The target is a bacterial DUF1499 domain-containing protein.

Target sequence: MVSEAPGKLTPCPDTPNCVSSLAGDKNHFIEPISYEGEKAVAQHELLGVLNSFNRVRIVEIEEDYIHAEFVSFIFRFVDDVEFYFDNAKKLIQVRSASRTGYSDLGVNRRRIEEIRKQFDQKEQPS

Starting nanobody, numbered sequentially like the target: QVQLQESGGGLVQAGGSLRLSCAASGSTLSLNINGWYRQAPGKEREFVAAIVPGGSTYYADSVKGRFTISRDNAKNTVYLQMNSLKPEDTAVYYCAVVDQASGGAPYWGQGTQVTVSS

The two are predicted to dock like this:
């Protein structure tokens, strides 16, 4: 069966306000988030990480997919942050994109890296 | 220390209903994302439902319209009302929370068995 899950993460537009782990070009590419062990554990950990951010709204939770909105206070920009769990590879594919504007001043990339940092801390065995 | 205790499982005929409870101590459920997951024999645990601090609820497609997650903040307890049960709902059901203050992996309950006979 051809994979249908990456279709949830649509390609980035040409503007520099989007990052995706499925992007082929350096300017939009960002590494996926790795996990070990059971998908359900990683999924609930990620939900916990998202809950730690200010001004986050969970839009959708599905078996292999999470969609959240991050709302900027200053300009009321909404960034869509999406996660797809590729359980066979133990990777969380990611996309973070602003709905409006041209430049995000690096916000989408920094957000994904902060999420990765917090998630990796929760993934370490004790 | 966070502890979660599920209850309310059992044997029920198809079409019937059960209500699961998950009582928590050591974590304030209303400040964290609470989830129900289930594990059928031979399968990985899968997402069933979640409730977020603001009260919004989310469901797996397979249970939408039949299951309802809710939280009683005064009792620090989350519930899963399961209606129109089907044999494929047979599984061990687990309650989960990630406590922001702890910063660790999710805490899981010990699970409660739900068996739906045809």
């Amino acid at each position: 069966m051809v994979s249908e899950a990456p279709g949830k993460l649509t390609p980035c537009p040409d503007t520099p306000n989007c990052v995706s782990s499925l992007a082929g070009d350096k300017n939009h590419f960002i590494e996926p988030i790795s996990y070990e062990g059971e998908k359900a554990v990683a999924q609930h950990e990620l939900l916990g990480v998202l809950n730690s951010f200010n001004r986050v709204r969970i839009v959708e939770i599905e078996e292999d997919y999470i969609h959240a909105e991050f709302v900027s206070f200053i300009f009321r920009f909404v960034d869509d942050v999406e996660f797809y769990f590729d359980n066979a590879k133990k990777l969380i594919q990611v996309r973070s994109a602003s709905r409006t504007g041209y430049s995000d001043l690096g916000v989408n990339r920094r957000r994904i890296e902060e999420i990765r940092k917090q998630f990796d801390q929760k993934e370490q065995p004790s | 220390q966070v502890q979660l205790q599920e209850s309310g499982g059992g044997l029920v005929q198809a079409g019937g209903s059960l209500r699961l409870s998950c009582a928590a101590s050591g974590s304030t459920l209303s400040l964290n994302i609470n989830g129900w997951y289930r594990q059928a024999p031979g399968k990985e645990r899968e997402f069933v439902a979640a409730i977020v601090p603001g009260g919004s609820t989310y469901y797996a497609d397979s249970v939408k319209g039949r299951f309802t997650i809710s939280r009683d903040n005064a009792k620090n307890t989350v519930y899963l009302q399961m209606n129109s049960l089907k044999p494929e709902d047979t599984a061990v059901y687990y309650c989960a929370v990630v406590d922001q203050a702890s910063g660790g992996a999710p805490y899981w309950g010990q699970g409660t068995q739900v068996t739906v006979s045809s």

All structures and binding outcomes here come from computation, not measurement.

The first candidate carries G35→S, P53→I, Y58→R and P106→V. Against the parent sequence, the best design so far, it is predicted to be a poorer binder. Binder S35 gains a hydrogen bond to target H44, but binder Y37 loses its own. R58 still bonds to the target backbone, yet gives up Y58's packing against target I58 and E60 and sits near the like-charged target R57, a plausible cost.

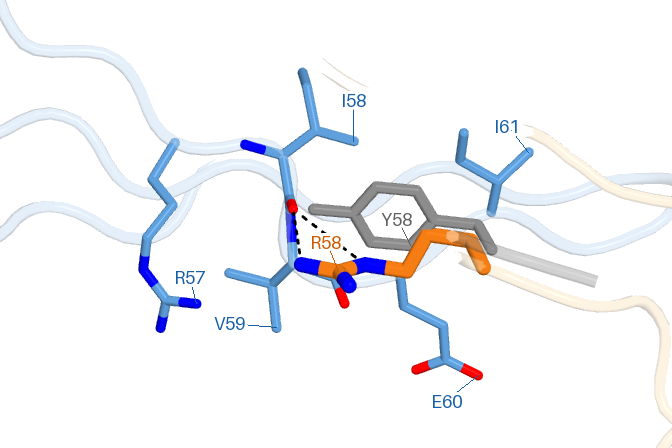
Y58→R beside target R57 and I58 to I61, with the old side chain gray, the new one orange and the target blue. The close-ups each come from a single predicted structure, whose polar contacts are dashed; only those that persist from model to model count as bonds in the text.

Our calculations indicate that A50→N with Y58→M strongly disfavors complex formation. No reliable pose emerges. Binder A50 only grazes target I61, whereas Y58 lies along target I58 to I61 and hydrogen-bonds to the backbone, so losing the tyrosine is the likelier cause.

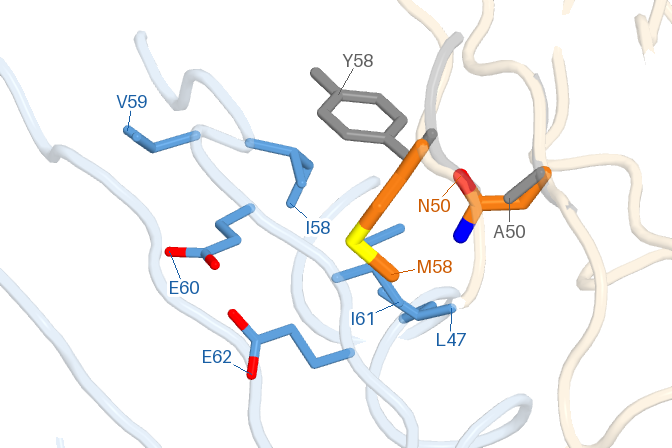
Y58→M and A50→N overlaid on the parent's pose, with target L47 and I58 to E62.

Introduced together, N34→S, P53→L, A96→E and Q100→H are a large setback for predicted binding. The model cannot place this candidate with confidence. In the parent, binder A96 rests against target H44, and Q100 bonds to the backbone of target N51. Glutamate may fit poorly in alanine's space, though no replacement is isolated.

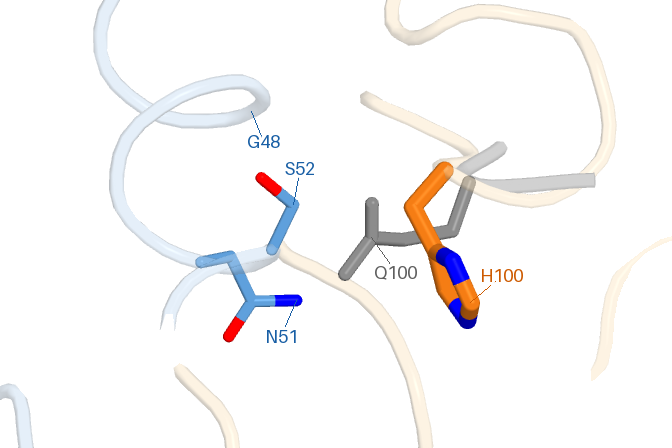
Q100→H overlaid on the parent's pose, with target G48, N51 and S52.

G104→Q with A105→Q is predicted to make a much poorer binder. There is no trustworthy pose, and the original CDR3 residues only brush the target around K122. Contacts explain little here, though the loop may need small residues to keep its shape.

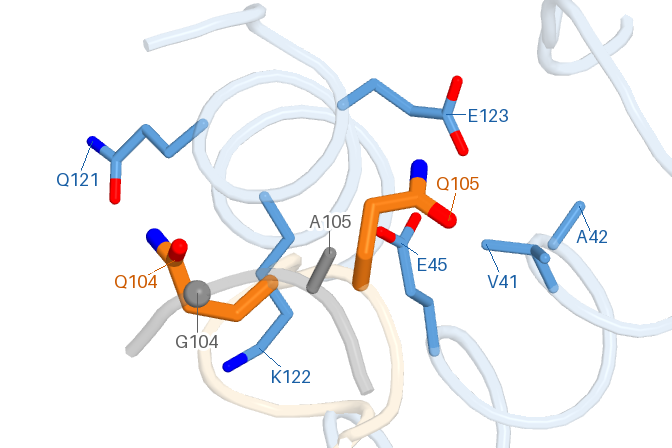
G104→Q and A105→Q overlaid on the parent's pose, with target V41, E45 and K122.

By our calculations, N32→H, N34→G, P53→T and A96→Q together strongly disfavor the complex. The binding mode is unresolved. All the replaced residues border target H44 or N51, and enlarging binder A96 is again a possible source of crowding.

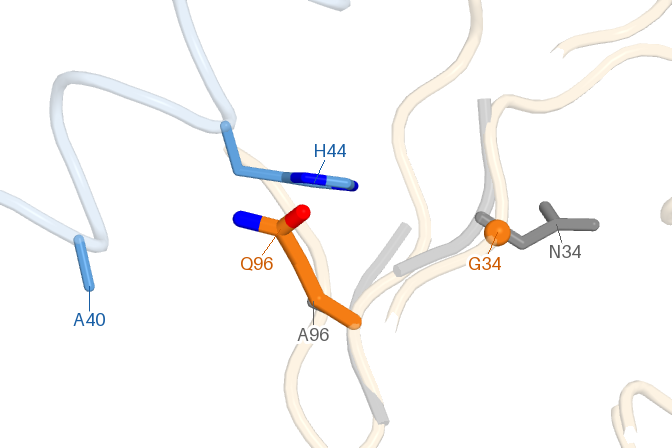
A96→Q and N34→G overlaid on the parent's pose, with target A40 and H44.

The combination Y58→P, Y59→N, A96→I and P106→L is a major setback for modelled binding. No dependable pose results. Proline cannot reproduce binder Y58's ring and hydroxyl and may distort its strand, while isoleucine adds bulk beside target H44.

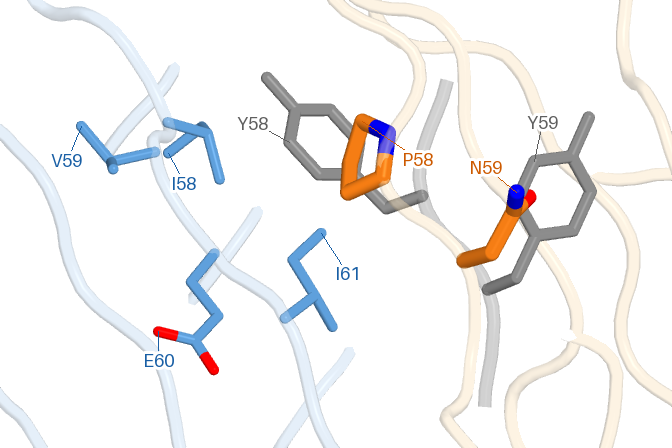
Y58→P and Y59→N with target I58 to I61.

Against the parent sequence, V52→T with Y59→R is predicted to give a better binder. Binder T52 has no lasting target contact, R59 skims target I61 as the tyrosine did, and Y58 loses its packing with target V59. The contacts do not account for the gain. Both replacements are carried forward.

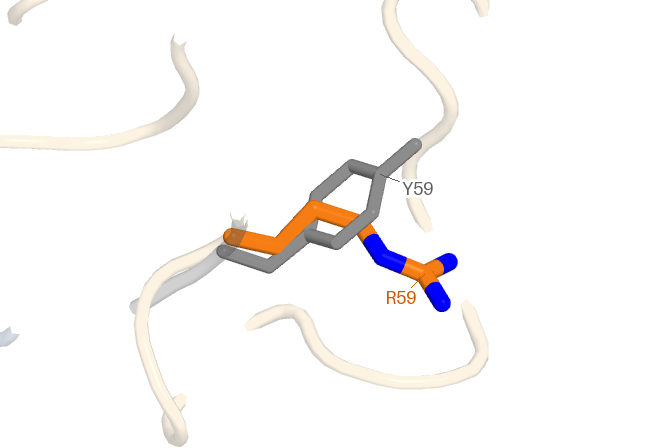
Y59→R, with no target residue near enough to draw.

Our calculations indicate that G103→P with P106→A strongly disfavors complex formation. Binder P103 reaches target S52, and A106 trades proline's contacts with target V41 and E45 for H44. Meanwhile, binder Y37 loses its bond to target H44, and binder I33 and P53 lose packing with target L47 and N51, respectively. This looser hold on the helix may outweigh a new salt bridge from binder E44 to target K90.

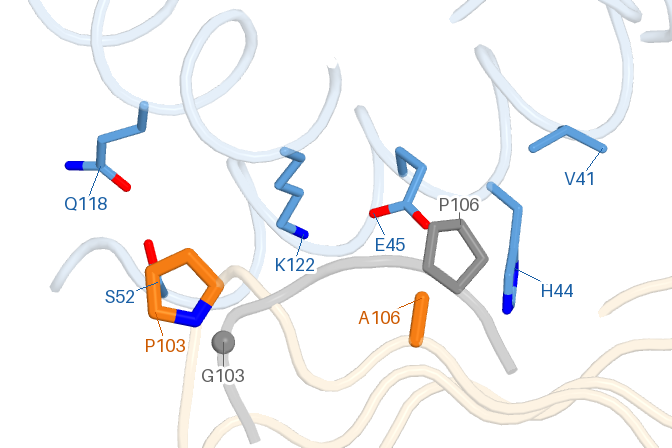
G103→P and P106→A with target V41, H44, E45 and S52.

Introduced into this binder, V98→N and A101→S are a predicted improvement. Binder N98 keeps valine's contact with target G48 but not H44, which binder Y37 also releases. S101 makes no stable contact. The benefit may come from CDR1, where L31 gains a backbone hydrogen bond to target N51 and I33 reaches target I58. This candidate becomes the parent sequence.

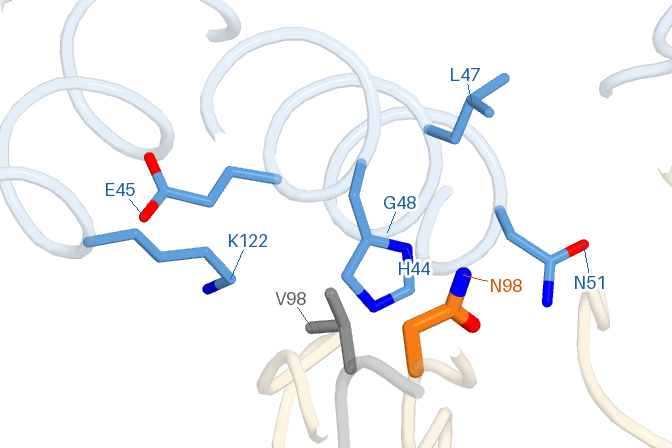
V98→N with target H44, L47, G48 and N51.

G104→S with P106→K is predicted to leave a poorer binder. Binder S104 stays peripheral, and K106 abandons proline's packing against target E45 and K122 without forming a lasting salt bridge. Binder Y37 recovers target H44, but the newly gained CDR1 contacts disappear, which may contribute.

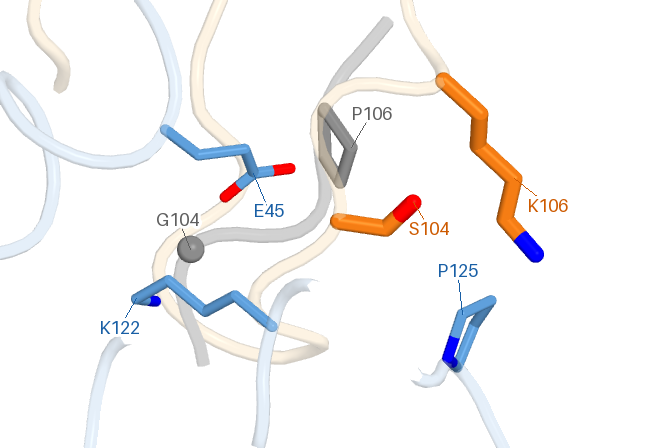
G104→S and P106→K with target E45, K122 and P125, the parent overlaid on the new pose.

In our calculations, N98→D with A105→G weighs heavily against complex formation. The candidate has no convincing pose. Binder N98 lies against target G48, where a partly buried charge could be costly, and glycine may loosen CDR3.

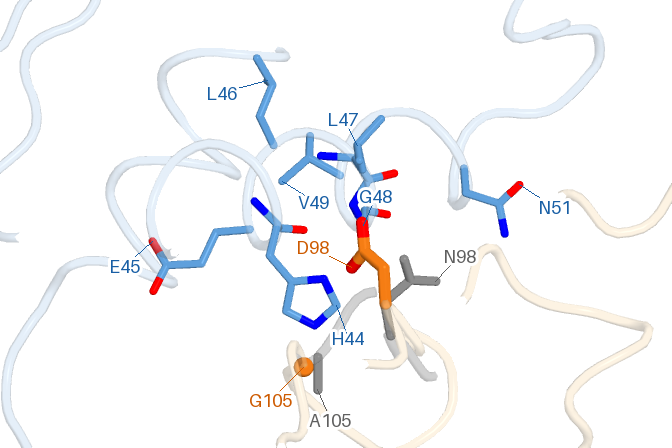
N98→D and A105→G overlaid on the parent's pose, with target H44 to V49 and N51.

Y58→I with V97→S is a large setback for predicted binding. The pose shifts. Binder I58 still contacts the target strand, but its side chain cannot make the tyrosine's hydrogen bonds to the backbone of target I58 and V59. Binder S97 also lacks V97's backbone bond to target H44, so either replacement could be responsible.

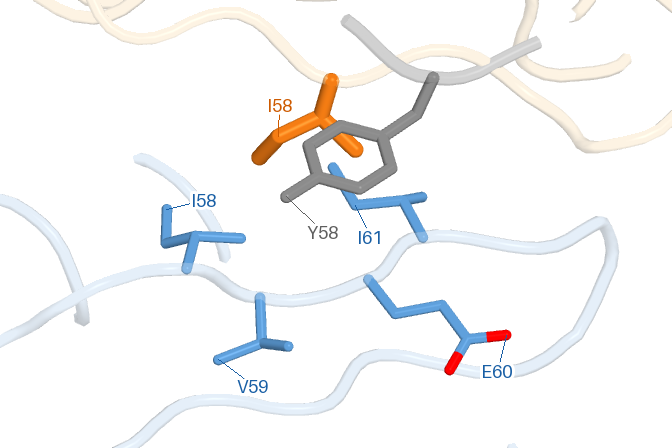
Y58→I with target I58 to I61.

Against the parent sequence, Y58→F with A96→L is predicted to yield a much poorer binder. Binder F58 keeps a ring against target I58, V59 and I61 but loses the hydrogen bonds, suggesting that the hydroxyl matters. However, L96 also adds bulk against target H44, and binder L31 loses its bond to target N51.

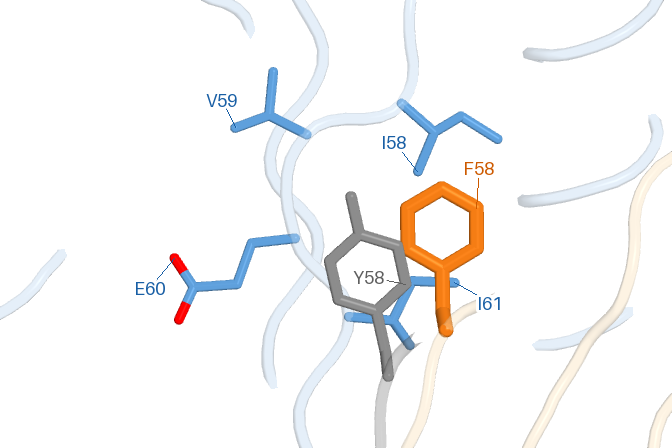
Y58→F with target I58 to I61.

Our calculations indicate that I33→T, A50→V, Y58→I and A105→R together strongly disfavor the complex. Binder T33 bonds to target N51 but gives up isoleucine's packing with target L47, N51 and I58. Position 58 again loses its hydrogen bonds, while V50 and R105 add no firm contact. The new polar bond appears not to offset these losses.

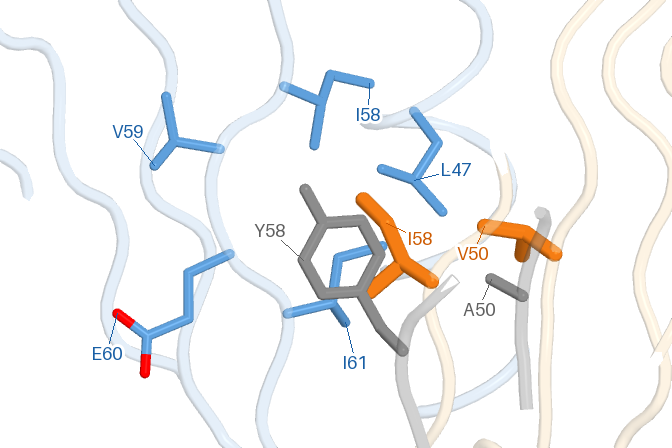
Y58→I and A50→V with target L47 and I58 to I61.

Introduced together, L31→F and Y58→L are a severe setback for modelled binding. The binder shifts, and F31 loses leucine's backbone bond to target N51. Binder L58 contacts target I58 and I61 without hydrogen bonding, further suggesting that hydrophobic contact alone is insufficient on this strand.

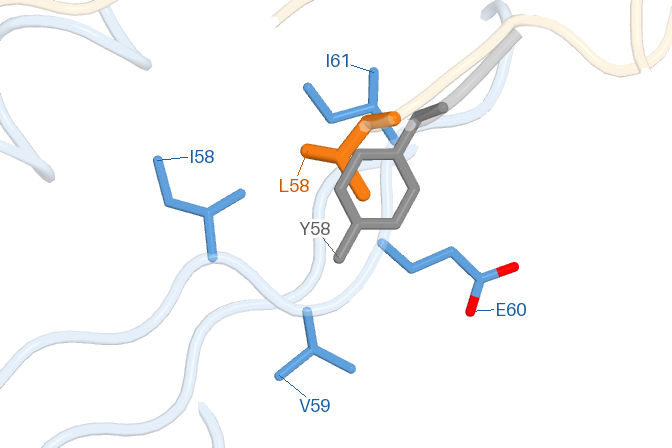
Y58→L with target I58 to I61.

P53→G, N98→T, G103→P and P106→A are predicted to give a better binder than the parent sequence. Binder T98 contacts target H44 as well as G48, and binder I33 and Y37 hydrogen-bond to H44. P103 exchanges a backbone bond to target K122 for packing with target S52, while G53 and A106 contribute little contact. G103→P and P106→A fared badly earlier, so their effect seems to depend on the surrounding sequence, perhaps on a preserved hold around target H44. All four replacements are kept.

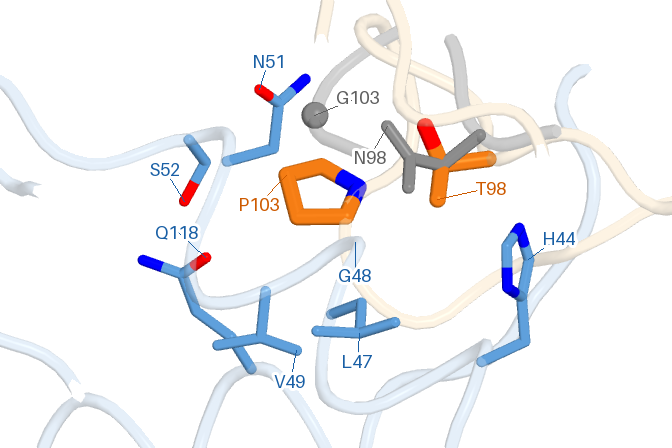
N98→T and G103→P with target H44, G48, N51 and S52.

That candidate is the best overall, with a confidently modelled interface and predicted binding far better than the start. It carries V52→T, P53→G, Y59→R, V98→T, A101→S, G103→P and P106→A.

Final sequence: QVQLQESGGGLVQAGGSLRLSCAASGSTLSLNINGWYRQAPGKEREFVAAITGGGSTYRADSVKGRFTISRDNAKNTVYLQMNSLKPEDTAVYYCAVTDQSSPGAAYWGQGTQVTVSS

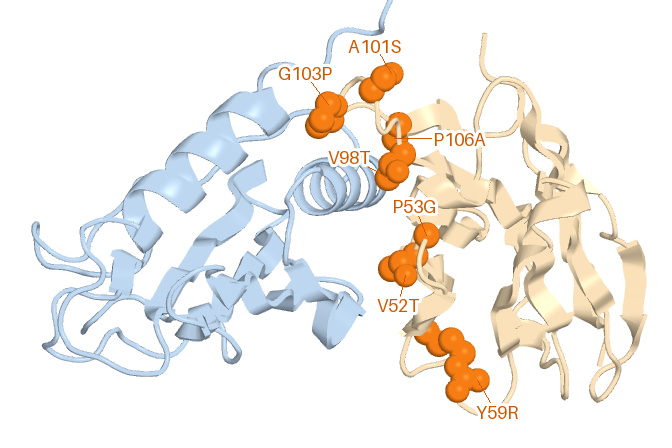
The final complex, with the target pale blue, the binder pale orange and changed side chains as orange spheres.

The predictions favor a binder that holds both the target helix from A40 to S52 and the strand from I58 to I61. On the strand, they favor tyrosine at binder position 58, combining packing with hydrogen bonding to the target backbone. On the helix, they favor aromatic Y37 and W108 around target A40 and H44, hydrophobic I33 against target L47 and N51, a small residue at 96, and a compact, uncharged residue such as threonine at 98. Binder L31 adds a backbone bond to target N51, and binder F47 covers target I61. Binder R45 supplies a positive charge for target E38, although the framework positions 37, 45, 47 and 108 were never varied.

The predictions argue against replacing binder Y58, enlarging A96, placing an acid at 98 or adding long side chains at 104 to 106. Every candidate changes several residues at once, so these preferences remain inferences from combinations.